Reading substitutions in a minibinder against a MarR family regulator

The target is a MarR family winged helix-turn-helix transcriptional regulator from Ferrovibrio sp.

Target sequence: MGEIPATNKTVASPAMNGMAGDPLAGFTLLEQPGHLLRRSQQRSADIYAEEIGTEGPTQPQFALLTAIFQHPGASQVDLVRHTGIDRSTVAEMAARLVKRGLLRRERSGDDRRANTLAISPTGESWLRDYLPAAQRTQQRLLDPLTEAERMQLIGLLRRLVESSLQ

Starting minibinder sequence: SVRRIAFDLLDRYDDLSEQPELSDEGFALADLLQEALDAFFAARFDYDDSGDGGDSDAADALFDAYIRLVEVYPLIQ

The predicted pose of the binder on its target:
């Protein structure tokens, strides 16, 4: 199926179905996993925006706050690994969230290590206030699937994500 | 050039953040880098949020934060 050569990308005005021997005629976007993943992510983002509104955390902010809450003492390099958010974006989001009082920098125990990020009480409250909306987003995204299909999908997506971390 | 300076400082900060024990000089440097990088990234976000060329206060704050990065940069050379 459908490997597109690096120099011959699909053109926006596709040929009509049924032309014999035309590889483009047999190429179907709805069978391309990358295309489906892109559209699924857009749908997730649209649902999230409806659930969260304008005052809540963005999806990346929610992920970063969650990772910091769940991994006390993690370095920002560790947070890149936990969230998949690139290093400069983590730095920018962290700086902004510290300025807003939702994160703080603190010493890690009694050793002589550099400061780490911690979620503040205000940040924890903010995260907890919007957790139900984040959960509803995933429920709405997965509405067309049975419970067994949801578990299978999650497992398959984790395998795809974790293979890129190697 | 601004991007390179910021990333070099960020890399140095990450190296310090991974050390199990910092000297007094290491603490001072880590604090300076943290403060300069935080100011720069927050100011860059505020500038990007204001739209290019539309908010002179955000542009001035970003410039000041960049100058601070340049002042700290020799400390990691």
């Amino acid at each position: 199926m459908g490997e597109i050569p690096a120099t011959n990308k699909t053109v926006a005005s596709p040929a009509m179905n049924g032309m014999a021997g035309d590889p483009l005629a047999g190429f179907t976007l709805l069978e391309q996993p990358g295309h489906l993943l892109r559209r699924s992510q857009q749908r997730s983002a649209d649902i999230y925006a409806e659930e969260i509104g304008t005052e809540g955390p963005t999806q990346p902010q929610f992920a970063l706050l969650t990772a910091i809450f769940q991994h006390p003492g993690a370095s920002q390099v560790d947070l890149v690994r936990h969230t998949g958010i690139d290093r400069s974006t983590v730095a920018e989001m962290a700086a902004r969230l510290v300025k807003r009082g939702l994160l703080r920098r603190e010493r890690s125990g009694d050793d002589r290590r550099a400061n780490t990020l911690a979620i503040s009480p205000t940040g924890e409250s903010w995260l907890r206030d919007y957790l139900p909306a984040a959960q509803r987003t995933q429920q709405r995204l997965l509405d067309p699937l049975t419970e067994a299909e949801r578990m299978q999908l999650i497992g398959l997506l984790r395998r795809l994500v974790e293979s890129s971390l190697q | 050039s601004v991007r390179r300076i910021a990333f070099d400082l960020l890399d140095r900060y990450d190296d310090l953040s991974e050390q199990p024990e910092l000297s007094d000089e290491g603490f001072a440097l880590a604090d300076l880098l943290q403060e300069a990088l935080d100011a720069f990234f927050a100011a860059r976000f505020d500038y990007d949020d204001s739209g290019d060329g539309g908010d002179s206060d955000a542009a001035d704050a970003l410039f000041d934060a960049y100058i601070r990065l340049v002042e700290v940069y020799p400390l990691i050379q």

All structures and binding effects here are computed predictions that only experiments could confirm.

Design 1 makes D24S+D46A, and predicted binding is far worse than that of the starting sequence, our first template. In the template, the binder's second helix forms salt bridges from Asp24 to target Arg112 and from Asp46 to target Lys99. Neither serine nor alanine carries a charge, and the variant cannot be placed reliably on the target. Losing two charge pairs is a likely cause, though their shares cannot be separated. Both aspartates stay.

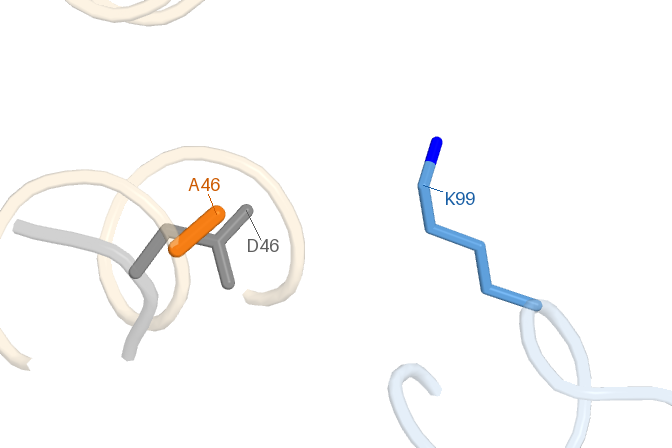
D46A is shown beside target Lys99, with the old side chain in gray, the new one in orange and the target in blue. Throughout, dashed lines are the polar contacts of just the one model drawn; a bond that most other predictions lack is treated as absent in the text.

Design 2 is Q19R+F27L; think of it as a predicted upgrade to binding. Binder position 19, in a loop, only grazes target Arg113 as either glutamine or arginine. On the second helix, Phe27 lies against target Arg107 and Arg112, whereas Leu27 meets Asp111, Arg112 and Arg113. The smaller side chain may fit this target loop better, although neither substitution is tested alone. This design becomes the template.

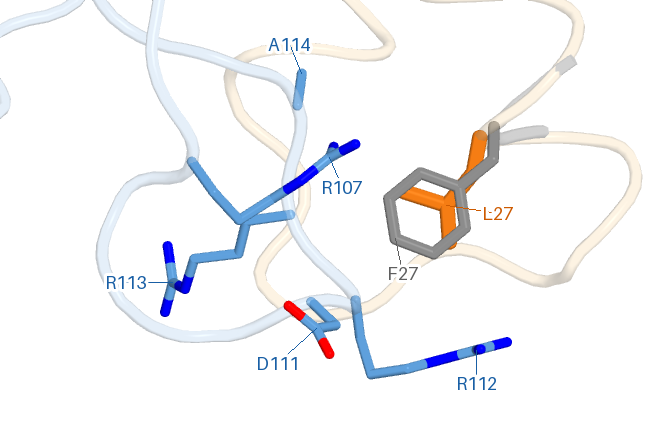
F27L is shown with target Arg107, Asp111, Arg112 and Arg113.

With D24N+A42K installed, design 3 is expected to be a far inferior binder. Asparagine removes the charge that pairs binder Asp24 with target Arg112. On the second helix, Ala42 lightly touches target Ala95 and Lys99, so a lysine there could bring two positive charges together. Either effect might explain why no dependable bound structure emerges. The template is unchanged.

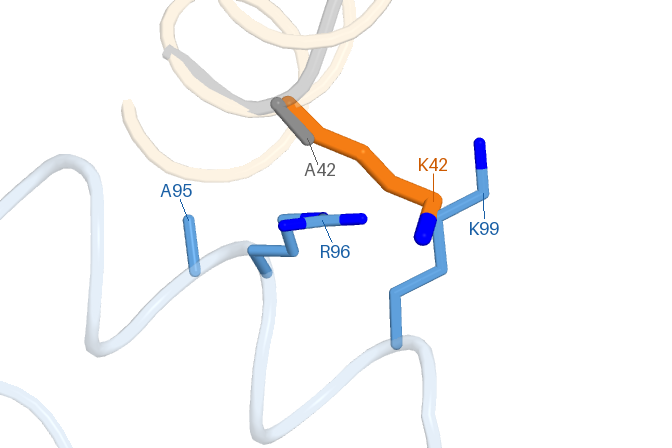
A42K is laid onto the earlier design's pose near target Ala95, Arg96 and Lys99.

In design 4, modelled binding after D38W+F41I is far worse than the template's. On the binder's second helix, Asp38 rests on target Ala95 and forms a salt bridge with Arg105, while Phe41 covers target Ala91 and Glu92. The substitutions trade a small acid for a bulky ring, and a flat ring for a branched chain. Both pairing and packing may suffer, but the variant's placement is too uncertain to tell. Neither substitution is kept.

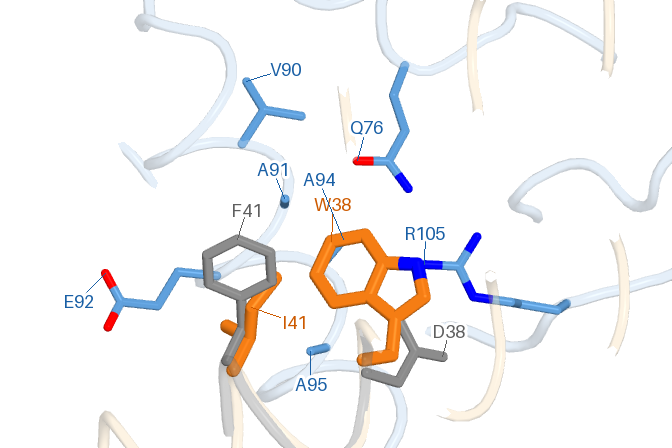
D38W+F41I is overlaid on the earlier pose with target Ala91, Glu92, Ala95 and Arg105.

Think of D11S, design 5, as neutral for predicted binding. Position 11, on the binder's first helix, has no lasting contact with the target as aspartate or serine, which probably explains the indifference. A hydrogen bond appears elsewhere, from binder Gln34 to target Arg105, without evident benefit. The template keeps Asp11.

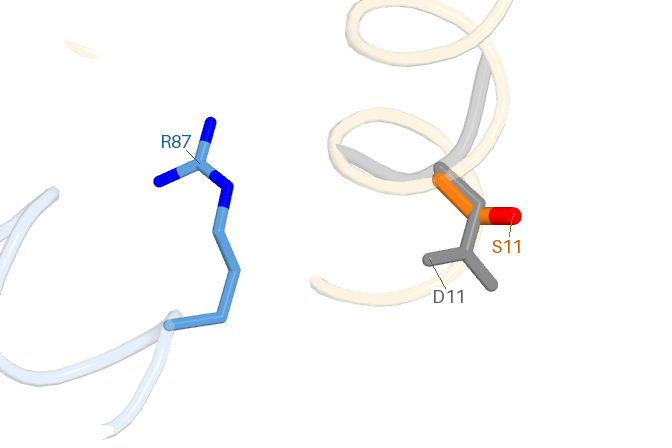
D11S is shown with target Arg87.

With F41Y installed, design 6 is predicted to be an equivalent binder. Tyr41 sits against target Ala91 and Glu92 just as phenylalanine does, suggesting that the ring does the work and the hydroxyl adds little. Binder Gln34 again gains a hydrogen bond to target Arg105. The template retains Phe41.

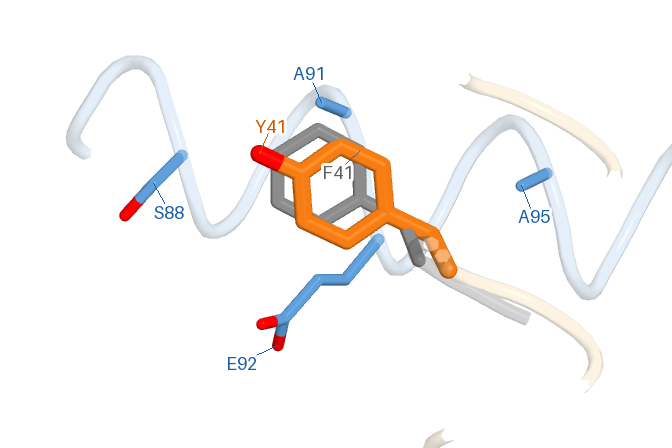
F41Y is shown with target Ser88, Ala91, Glu92 and Ala95.

In design 7, computed binding after A42V is better than the template's. Where Ala42 scarcely reaches target Ala95 and Lys99, Val42 nestles against Ala95, Arg96 and Lys99. Arginine and lysine have hydrocarbon stems beneath their charged tips, and valine's two extra carbons plausibly fill space beside them. The hydrogen bond from binder Gln34 to target Arg105 also appears, but it accompanies two neutral designs as well, so packing is the likelier explanation. Val42 joins the template.

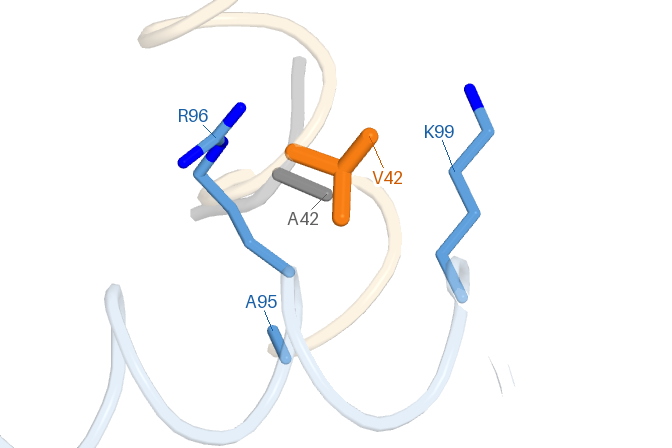
A42V is shown with target Ala95, Arg96 and Lys99.

Design 8, D38V+F45Y, amounts to a large predicted downgrade. Valine cannot reproduce the salt bridge from binder Asp38 to target Arg105. Farther along the second helix, tyrosine adds a hydroxyl where Phe45 leans on target Glu92 and Arg96. There is no trustworthy complex from which to read new contacts. Both designs that replace Asp38 fare badly, hinting that the acid matters, though each carries a second substitution. The template stands.

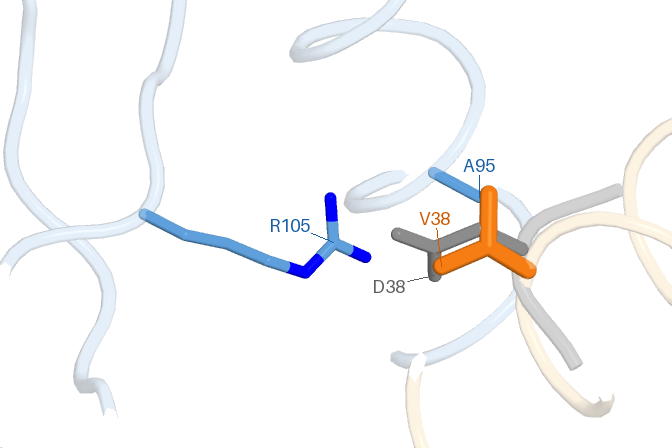
D38V is shown with target Ala95 and Arg105.

Carrying D14V+F41R, design 9 is expected to prove a much poorer binder. Asp14, on the binder's first helix, touches target Val77 and Arg87 and pairs with the latter's charge, which valine cannot do. Arginine at 41 puts a flexible cation where a ring covers target Ala91 and Glu92. The variant finds no convincing binding position, perhaps because both helices lose a foothold, and it is set aside.

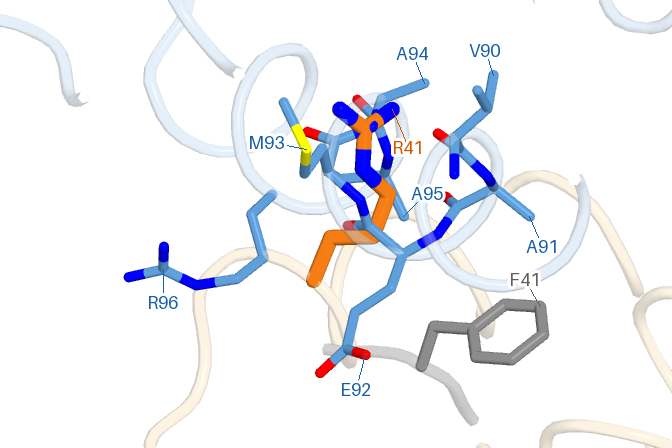
F41R is laid onto the earlier pose near target Ala91, Glu92, Ala95 and Arg96.

In design 10, predicted binding after F41Y+F45G is better than the template's. Tyr41 preserves the contacts with target Ala91 and Glu92, while Gly45 gives up nearly all of phenylalanine's packing against Glu92 and Arg96. Binder Asp46 and Asp49 now both form salt bridges with target Arg96. The gain comes even though binder Asp48 approaches the like-charged target Glu92, and binder Asp14 loses its packing against target Arg87 while keeping the salt bridge.

Since F41Y alone is neutral on an earlier template, a reasonable inference is that removing the ring at 45 lets the acids reach Arg96. Glycine is not tested alone, however, and both substitutions enter the template.

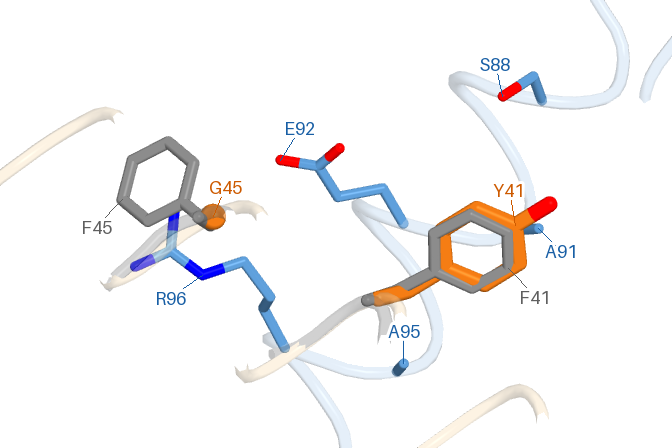
F41Y+F45G is shown with target Ala91, Glu92 and Arg96.

Think of design 11, D46E, as a neutral substitution for modelled binding. The longer Glu46 loses aspartate's salt bridge with target Arg96 and only brushes Arg96 and Lys99, while binder Asp14 regains its packing against target Arg87. Binder Asp49 still pairs with Arg96, which may cushion the loss. Asp46 stays.

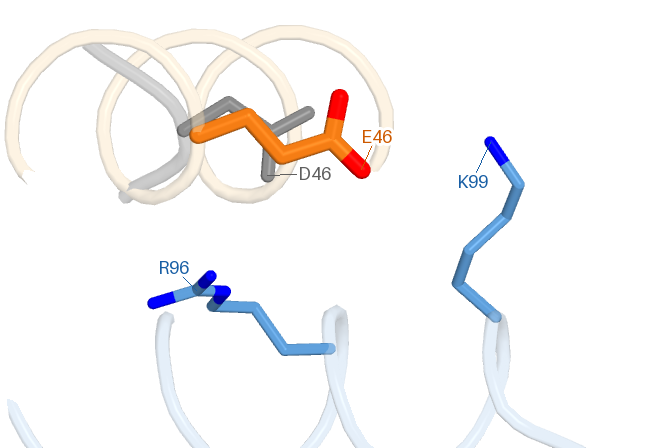
D46E is shown with target Arg96 and Lys99.

With Q34M installed, design 12 is expected to bind about as well as the template. Gln34, on the second helix, lies against target Arg105 and, in this template, hydrogen bonds to target Asn115. Methionine keeps the packing without the bond, suggesting that the bond contributes little overall. The template keeps glutamine.

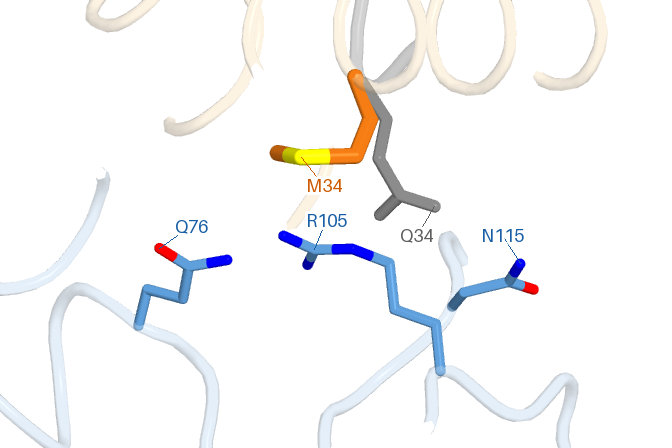
Q34M is shown with target Gln76, Arg105 and Asn115.

In design 13, computed binding after G45P+D46E is worse than the template's. Pro45 barely reaches target Arg96, and although Glu46 forms a salt bridge with that arginine, binder Asp49 loses its own. Other contacts shift: binder Leu10 meets target Ser88, Gln34 hydrogen bonds to target Gln76, Tyr41 gains a backbone hydrogen bond with target Arg96, and Asp48 moves clear of target Glu92. Because D46E alone is neutral, suspicion falls on proline, which lacks a backbone amide hydrogen and may distort the helix. The pair is dropped.

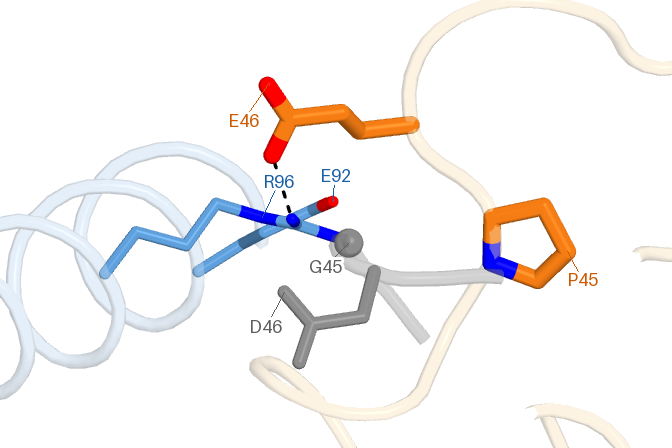
G45P+D46E is shown with target Glu92 and Arg96, with the old binder laid onto the new pose.

Design 14, L27I+Y41W, reads as neutral for predicted binding. Ile27 keeps leucine's contact with target Arg112 but loses Arg113. Trp41 covers target Ala91 and Glu92 as tyrosine does and extends to Ala95, while binder Arg44 loses its salt bridge with Glu92. These gains and losses may cancel. The template is unchanged.

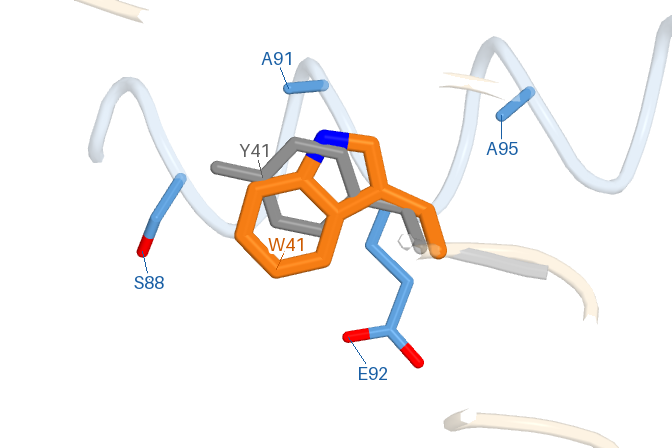
Y41W is shown with target Ser88, Ala91, Glu92 and Ala95.

With Y41K installed, design 15 is predicted to be a far inferior binder. The ring over target Ala91 and Glu92 is gone, and no reliable bound arrangement remains. Lysine might seem a natural partner for Glu92, but this patch appears to need broad aromatic packing, and nearby target arginines may repel another cation. This single substitution isolates the importance of position 41, and tyrosine stays.

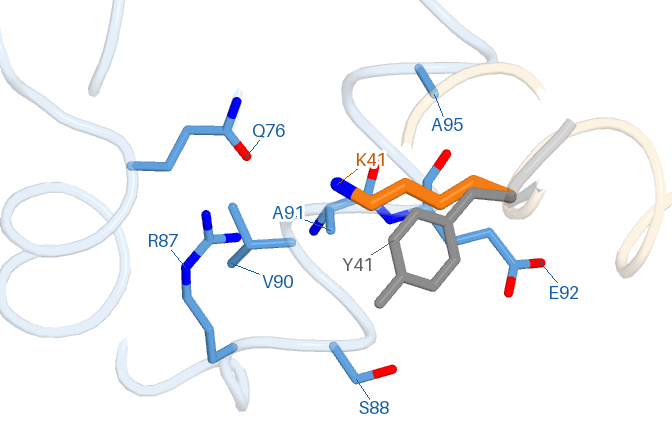
Y41K is overlaid on the earlier pose with target Arg87, Ala91, Glu92 and Ala95.

In design 16, modelled binding after E18I+L27M is on par with the template's. Glu18, on the binder's first helix, hydrogen bonds to target Ser75 but sits near the like-charged Asp78. Isoleucine removes both interactions, possibly an even trade, and only skims target Ser75 and Val77. Met27 keeps target Arg112 and exchanges Arg113 for Arg107 and Asp111, while binder Leu22 picks up Arg113. Neither substitution is adopted.

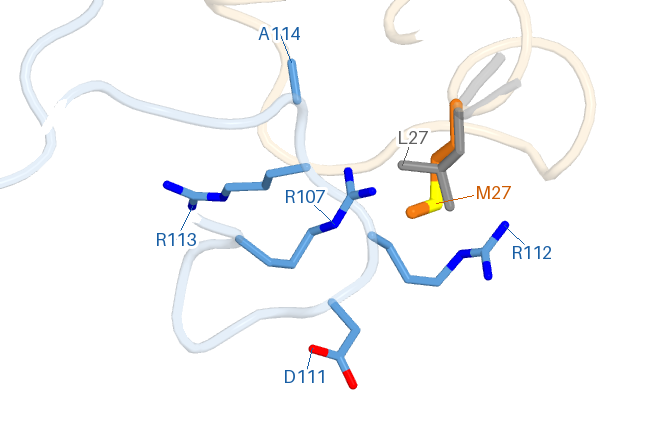
L27M is shown with target Arg107, Asp111, Arg112 and Arg113.

The best overall is design 10, which carries Q19R+F27L+F41Y+A42V+F45G and is predicted to bind far better than the starting minibinder.

Final sequence: SVRRIAFDLLDRYDDLSERPELSDEGLALADLLQEALDAFYVARGDYDDSGDGGDSDAADALFDAYIRLVEVYPLIQ

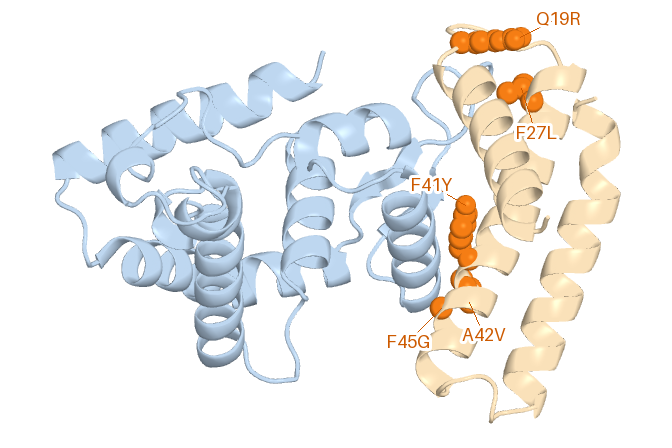
The whole final complex is shown with the target in pale blue, the binder in pale orange and the side chains that differ from the start as orange spheres.

Against this target, the predictions favor binder acids facing target arginines: Asp14 with Arg87, Asp24 with Arg112, Asp38 with Arg105, and Asp46 and Asp49 with Arg96. Along the target helix from Ala91 to Lys99, they favor an aromatic ring at binder position 41 and a compact hydrophobic valine at 42, with glycine at 45 apparently leaving room for the salt bridges. Leucine at binder position 27 suits the target's Arg112 loop, and isoleucine and methionine seem tolerated. Binder positions 11, 18 and 34 accept the replacements tried.

The predictions argue most directly against lysine at binder position 41. On the less certain evidence of paired substitutions, they also discourage other nonaromatic residues there, lysine at 42, proline at 45, and removing the acids at 14, 24 or 38.